User: The target is bacterial large ribosomal subunit protein bL21.

Target sequence: MFAVIKTGGKQYSVTAGDTITVMALEGAAGDKITFDEVLFVGAEGSAKIGAPLVAGASVTGEIAEQARSPKTLSFKKRRRQNSKRKRGHRQDLTIVRITGIEAGA

Starting nanobody, numbered sequentially along the chain: QLQLVESGGGLVQAGGSLRLSCTASGFSILMGWFRQGPGKEREFVASILSSGGDPYYADSVKGRFTISRDNAKNTLYLQMNSLKSEDTAVYYCAANSRRGVTPLGLEHHYDYWGKGTRVTVSS

Structure prediction before any mutation:
């Protein structure tokens, strides 16, 4: 069984046991969480397609780690002289282990 | 607007048992129990998803309390066994209707609340 969830403006195709990295969530490592914006659930011999969400569906997870993204270079353009201006920034991220999928009614 | 009504509170002696009920006016994927003891902040007790699987408990109640729900009746239950004086509190039923991500133990992520039912455990 797999599901497509939407969180932080992004979509993730997940099964139980998967690890995903999402934008920062409140909580500490070990905390249980649920995602309730489920766009699709695929199961043996069936599929539930959201319009836009699958009614009653949810995906459960556990926070594995609170982290920061790797530095990302921002190219605004431009080139100047013989040097490029590097700008690193990081986003707070949460690493989540997917523990289960509830397909809804 | 989801409405939640708790019942089943009362006076019970330490070591005793009590079962709380919460009737909801509609369906919610996530429901839970919180409690507020005298002079304390409201704290998480237990939560359960509509599937009824994988209920989640605060450490202070594990092994003594059992959360369950009956989706056909839109009713949430809390079976409380081996009660201690520390369990004296007003018990609140809670549910969320937010779309998104909910940390199960954090009260500000629950949008609907009942008025509470009082449980007093005498020694």
């Amino acid at each position: 069984m797999f599901a497509v969830i939407k969180t932080g403006g992004k979509q993730y195709s997940v099964t139980a046991g998967d690890t995903i990295t999402v934008m920062a969530l409140e909580g500490a490592a070990g905390d249980k969480i649920t995602f309730d914006e489920v766009l699709f659930v695929g199961a043996e011999g069936s599929a539930k397609i959201g319009a836009p969400l699958v009614a009653g569906a949810s995906v459960t997870g556990e926070i594995a780690e609170q982290a920061r993204s790797p530095k990302t270079l921002s190219f605004k353009k431009r080139r100047r002289q013989n040097s490029k201006r590097k700008r690193g920034h990081r986003q707070d991220l949460t690493i989540v282990r997917i523990t289960g999928i509830e397909a809804g009614a | 607007q989801l409405q939640l009504v708790e019942s089943g509170g009362g006076l019970v002696q330490a070591g005793g048992s009590l079962r709380l009920s919460c009737t909801a006016s509609g369906f919610s994927i996530l429901m839970g129990w919180f409690r507020q003891g005298p002079g304390k902040e409201r704290e998480f007790v237990a939560s359960i998803l509509s599937s009824g699987g994988d209920p989640y408990y605060a450490d202070s109640v594990k092994g003594r309390f059992t959360i369950s729900r009956d989706n056909a009746k839109n009713t949430l239950y809390l079976q409380m066994n081996s009660l201690k004086s520390e369990d004296t509190a007003v018990y609140y039923c809670a549910a969320n209707s937010r779309r998104g991500v909910t940390p199960l133990g954090l009260e500000h992520h629950y949008d609907y609340w009942g008025k509470g039912t009082r449980v007093t455990v005498s020694s």

Model: All structures and binding outcomes here are computed predictions, and none has been measured.

User: What's the binding verdict on L30P in the nanobody?

Model: Favorable: stronger binding is predicted, and this design becomes the incumbent. Binder L30 only grazes target T34, and P30 has no lasting contact. Elsewhere, binder L49 gains packing against target T60 and binder D54 gains a salt bridge to target K32, while binder S51 and L104 lose their packing against target E102 and I33, respectively. Proline restricts the backbone, so it may help indirectly by shifting how the binder sits.

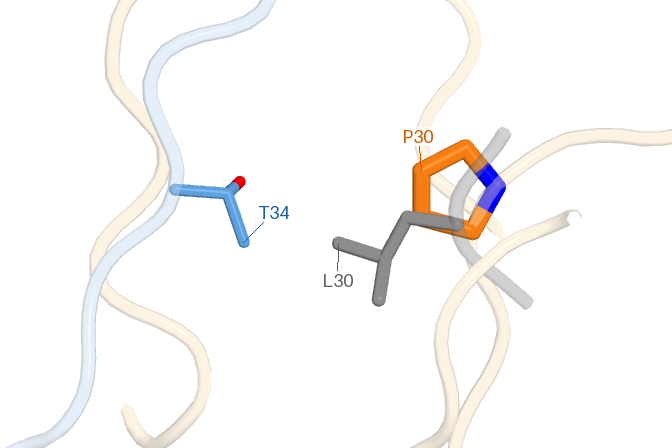
Binder L30P near target T34, with the old side chain gray, the new one orange and target residues blue. Only one of the repeated predictions is pictured each time, with dashes for its possible hydrogen bonds; only those that persist from model to model count as bonds in the text.

User: Do L49W and Y56D together weaken or strengthen binding?

Model: They greatly weaken predicted binding, so the incumbent stays. Binder L49 rests against target T60 and E102, while binder Y56 lies against target K32 and hydrogen-bonds to its backbone. The new design has no reliable placement on the target. Tryptophan may crowd its site, or aspartate may fail to replace the tyrosine's contacts, but the two effects cannot be separated.

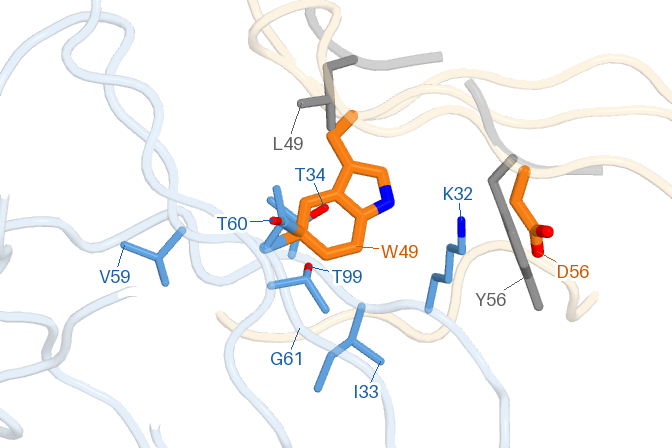
Binder L49W and Y56D with target K32, I33, T34, V59, T60, G61 and T99.

User: How does L104D compare with the incumbent?

Model: It probably underperforms by a wide margin and is dropped. Binder L104 makes a backbone-to-backbone hydrogen bond with target K32 and nestles against target K32 and T34. With D104, the bound arrangement is uncertain. Despite the nearby lysine, a short, charged side chain seems a poor replacement for leucine's nonpolar surface.

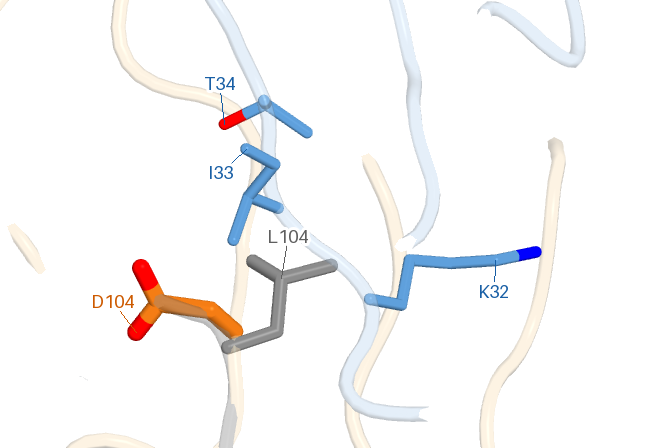
Binder L104D laid onto the earlier design's pose, with target K32, I33 and T34.

User: Is binding gained or reduced with L104W?

Model: Sharply reduced, in the prediction, so leucine stays. Tryptophan offers plenty of nonpolar surface to replace leucine's contacts with target K32 and T34, yet no convincing complex emerges. The loop in this design may be unable to accommodate the larger ring.

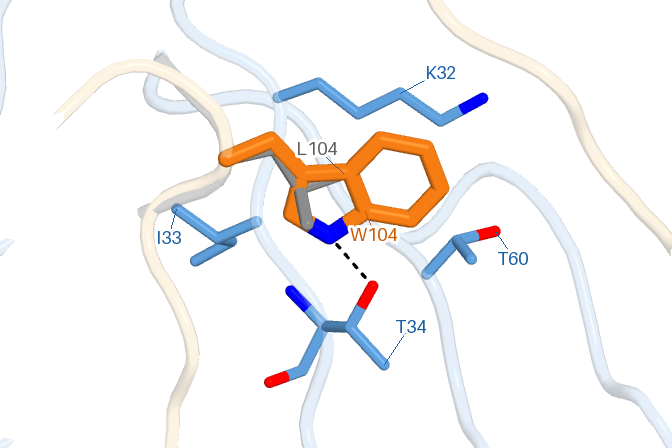
Binder L104W with target K32, I33, T34 and T60.

User: What's the verdict on T102V?

Model: Unfavorable: much weaker binding is expected, and threonine is kept. Binder T102 pairs its backbone with that of target T34, whereas the valine design cannot be placed with confidence. Valine could make the same backbone bond, so that contact doesn't explain the loss. Threonine's hydroxyl may help shape the loop.

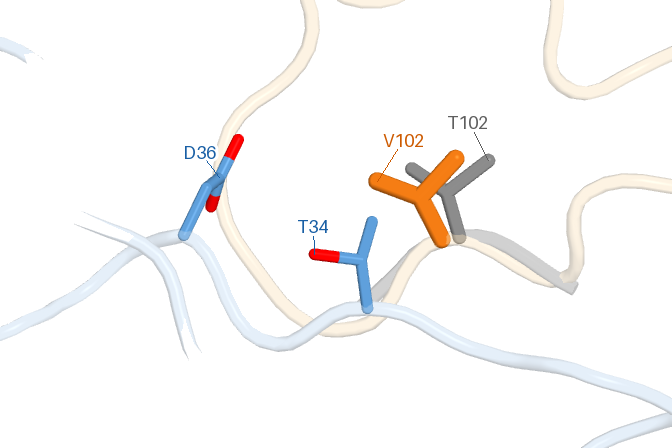
Binder T102V with target T34 and D36.

User: Does D54G weaken or strengthen binding?

Model: It weakens modelled binding and is set aside. Binder D54 both touches target K32 and forms a salt bridge with it, and the glycine design has no dependable bound structure. Removing the side chain plausibly costs both interactions and loosens the backbone.

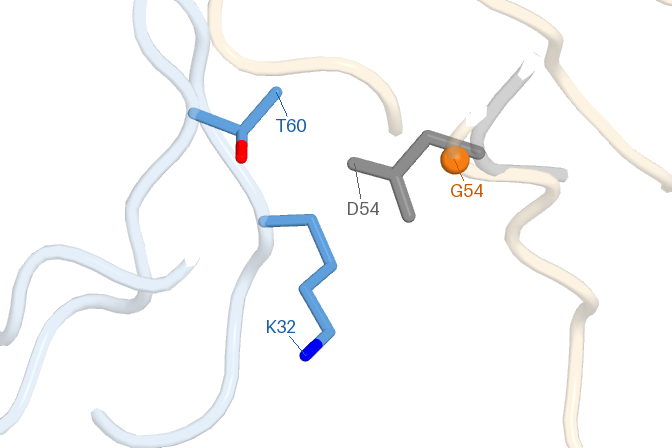
Binder D54G with target K32 and T60.

User: Evaluate R99I against the incumbent.

Model: It probably falls far short, so arginine remains. Binder R99 hydrogen-bonds to the backbone of target D36 and leans on target D36 and L53. With I99, the interface is unresolved. A shorter, branched hydrocarbon likely cannot match arginine's combination of reach and hydrogen-bond donors.

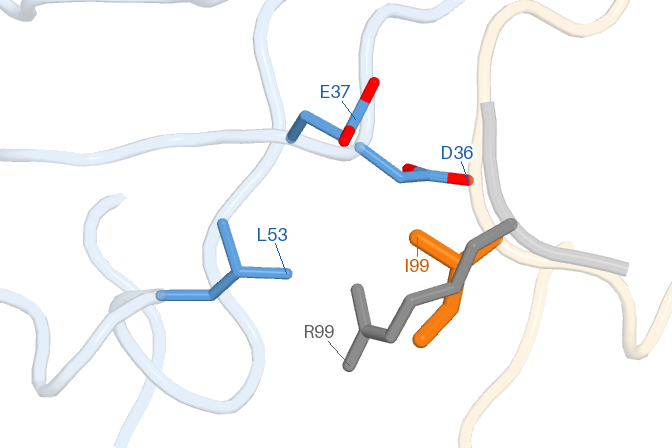
Binder R99I with target D36, E37 and L53.

User: Is binding gained or reduced with R98L?

Model: Predicted binding is greatly reduced, and the incumbent stands. Binder R98 only brushes target D36, yet the leucine design finds no clear position on the target. So faint a contact doesn't account for the result. Arginine might support the loop or complement the acidic surface nearby.

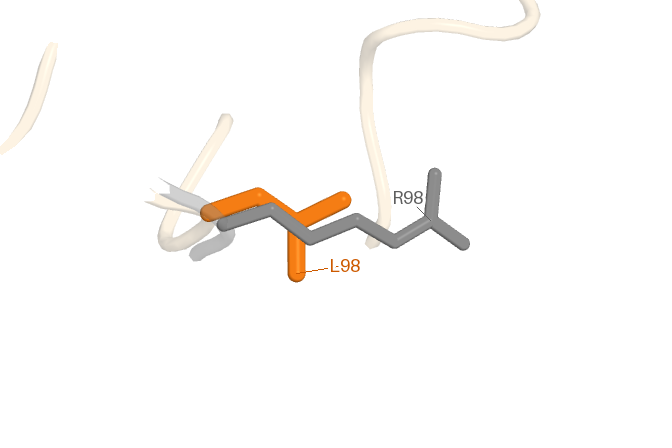
Binder R98L, with no target residue close enough to be drawn.

User: What's the binding verdict on P103D?

Model: Unfavorable: far weaker computed binding, so it is not kept. Binder P103 sits against target E26 and I33, while D103 yields no trustworthy complex. A likely cause is the negative charge brought close to target E26 and D31.

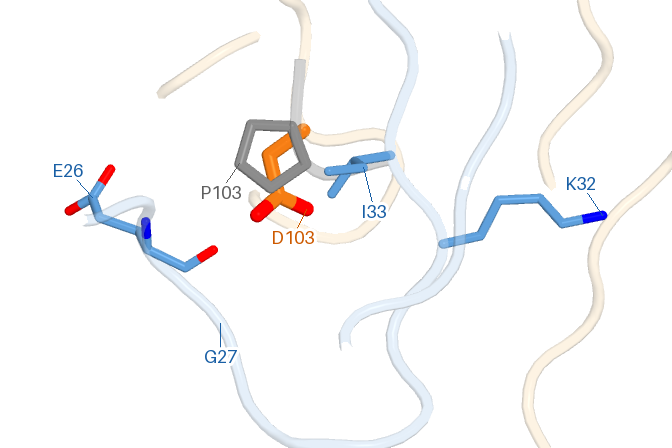
Binder P103D laid onto the earlier design's pose, with target E26, G27, K32 and I33.

User: Does D54Y weaken or strengthen binding?

Model: Neither; predicted binding is about steady, and the incumbent keeps D54. Tyrosine gives up the salt bridge but still lies against target K32, adding packing with target T60 and a hydrogen bond to target T99. Binder L49 meanwhile loses its contact with target T60. Taken with the glycine result, this suggests that a side chain engaging this patch matters, though other contacts can stand in for the charge pair.

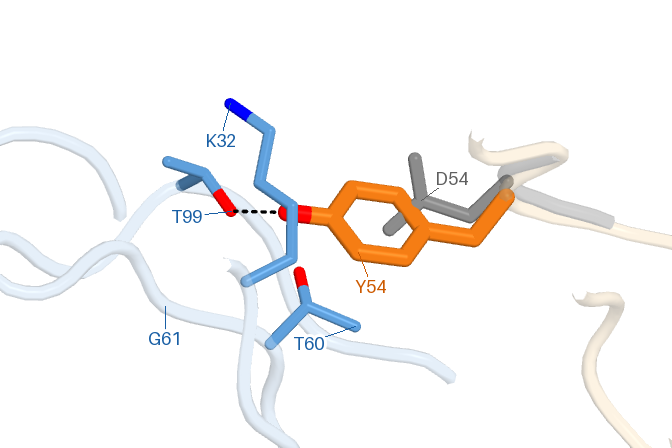
Binder D54Y with target K32, T60, G61 and T99.

User: How does P103N compare with the incumbent?

Model: It probably outperforms it by a wide margin and becomes the new incumbent. Proline offers only packing against target E26 and I33. Asparagine keeps the I33 contact, hydrogen-bonds to the backbone of target E26, and both touches and hydrogen-bonds to target D31. Binder S51 also gains a hydrogen bond to target E102. Aspartate is nearly the same size but fares badly, so the benefit likely comes from a neutral amide that can donate hydrogen bonds to this oxygen-rich patch.

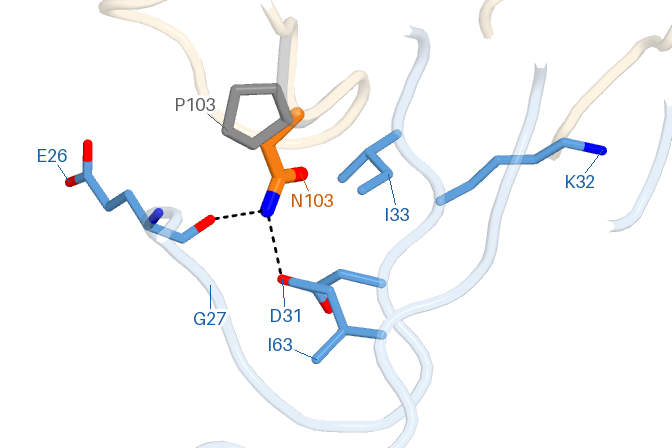
Binder P103N with target E26, G27, D31, K32, I33 and I63.

User: Is binding gained or reduced with R99M?

Model: Much reduced, by prediction, so R99 stays. In this incumbent the arginine rests against target L53, and with methionine no reliable pose emerges. Both isoleucine and the longer, flexible methionine do poorly, which suggests that nonpolar contact is not enough and that arginine's charged tip contributes.

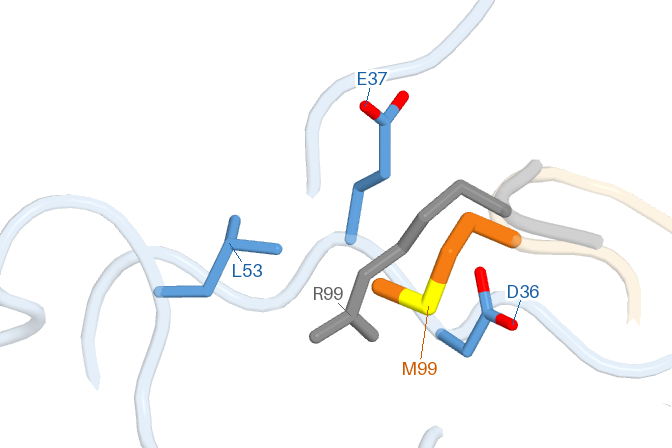
Binder R99M with target D36, E37 and L53.

User: What's the verdict on R98L now that the binder carries N103?

Model: Unfavorable: much weaker binding is again predicted, and arginine is retained. This time the complex can be modelled, and L98 skims target D36 just as R98 does. The contacts leave the loss unexplained, but seeing it in two backgrounds points to an indirect role for the arginine.

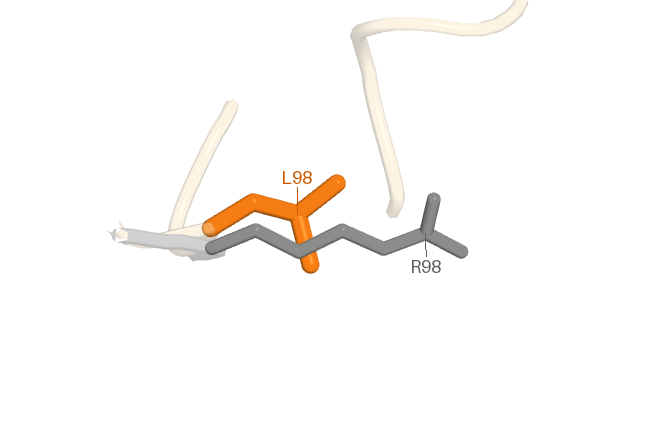
Binder R98L, with no target residue near enough to show.

User: Does H108D weaken or strengthen binding?

Model: It weakens expected binding, so histidine stays. Binder H108 touches target E26 and hydrogen-bonds to it. D108 instead puts a negative charge beside that glutamate, probably trading an attraction for repulsion.

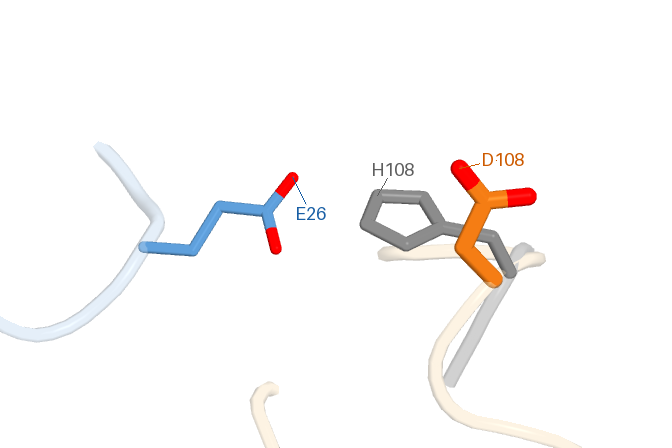
Binder H108D with target E26.

User: Evaluate L104W against the present incumbent.

Model: It probably outperforms the incumbent and takes its place. W104 preserves leucine's backbone bond to target K32 and its packing with target K32 and T34, then adds contact with target I33 and a hydrogen bond to target T34. The design improves despite losing binder L49's packing with target T60, binder S51's hydrogen bond to target E102 and binder G100's backbone pairing with target D36.

The same substitution does very poorly beside P103, and the two backgrounds differ only by P103N. Asparagine may anchor or relax the loop so that the ring fits. A substitution rejected once can thus deserve another try after its neighbor changes.

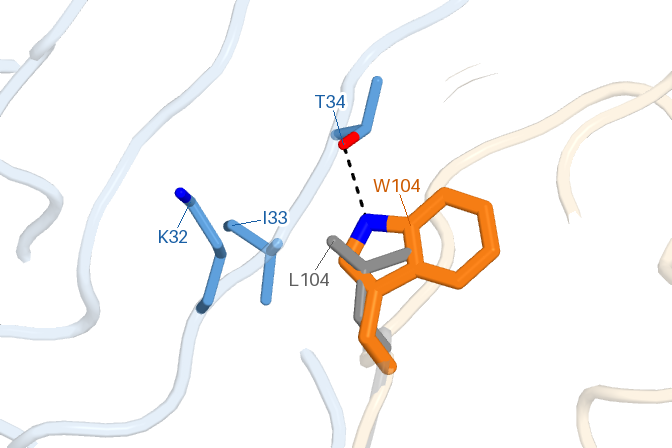
Binder L104W with target K32, I33 and T34.

User: Is binding gained or reduced with I29L and G105K together?

Model: Gained, according to the prediction, and both are carried forward. Binder position 29 has no persistent target contact with either residue. Nor does G105, but K105 forms a salt bridge with target D31. Binder S51 also regains its hydrogen bond to target E102, and binder D54 gains one to target T60. The new charge pair is a plausible explanation, but neither substitution is tested alone, so the credit cannot be assigned.

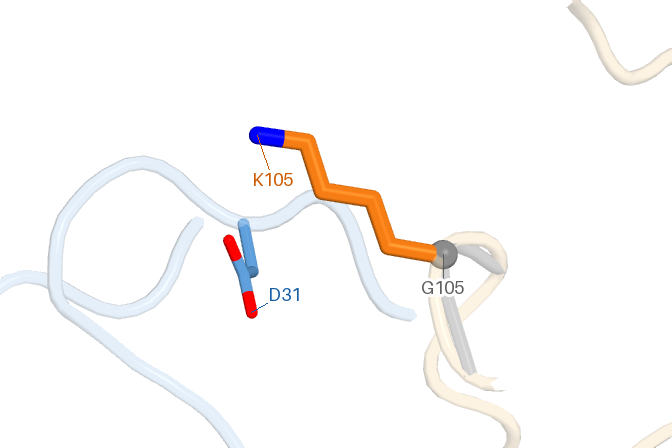
Binder G105K with target D31.

User: Which design comes out best overall?

Model: The one carrying I29L, L30P, P103N, L104W and G105K. It is predicted to bind far better than the starting nanobody, and its interface is modelled with confidence.

Final sequence: QLQLVESGGGLVQAGGSLRLSCTASGFSLPMGWFRQGPGKEREFVASILSSGGDPYYADSVKGRFTISRDNAKNTLYLQMNSLKSEDTAVYYCAANSRRGVTNWKLEHHYDYWGKGTRVTVSS

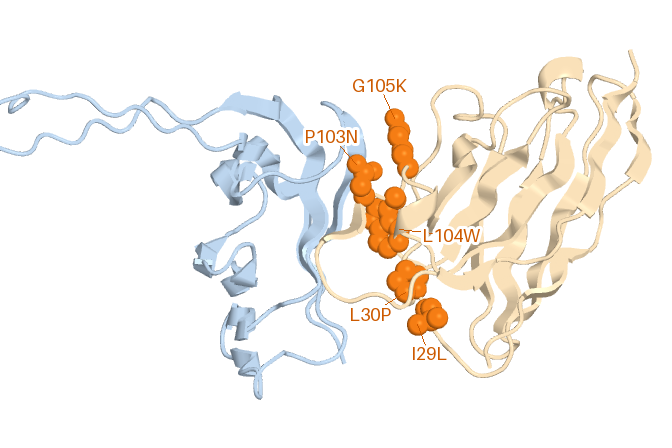
The whole final complex, with the target pale blue, the binder pale orange and side chains that differ from the start as orange spheres.

User: What does this target want from a binder?

Model: The predictions favor a loop that runs along the target's strand around K32 to T34. Binder T102 and W104 pair backbones with target T34 and K32, while binder V101 supplies nonpolar contact with target L25, I33 and F35. Tryptophan is preferred at binder position 104 when N103 is beside it, and leucine when P103 is.

Around that core, they favor hydrogen-bond donors and positive charge facing the target's acidic residues. Binder N103 reaches target D31 and the E26 backbone, binder H108 and H109 bond to target E26, and binder K105 pairs with target D31, though its separate contribution is unknown. Target K32 is covered by binder Y56 and by position 54, where aspartate and tyrosine do about equally well. Proline at binder position 30 appears to help indirectly.

The predictions disfavor aspartate at binder positions 103, 104 and 108, glycine at 54, valine at 102, and L49W combined with Y56D. They also favor keeping binder R98 and R99 over the nonpolar replacements tried, even though R98 hardly meets the target.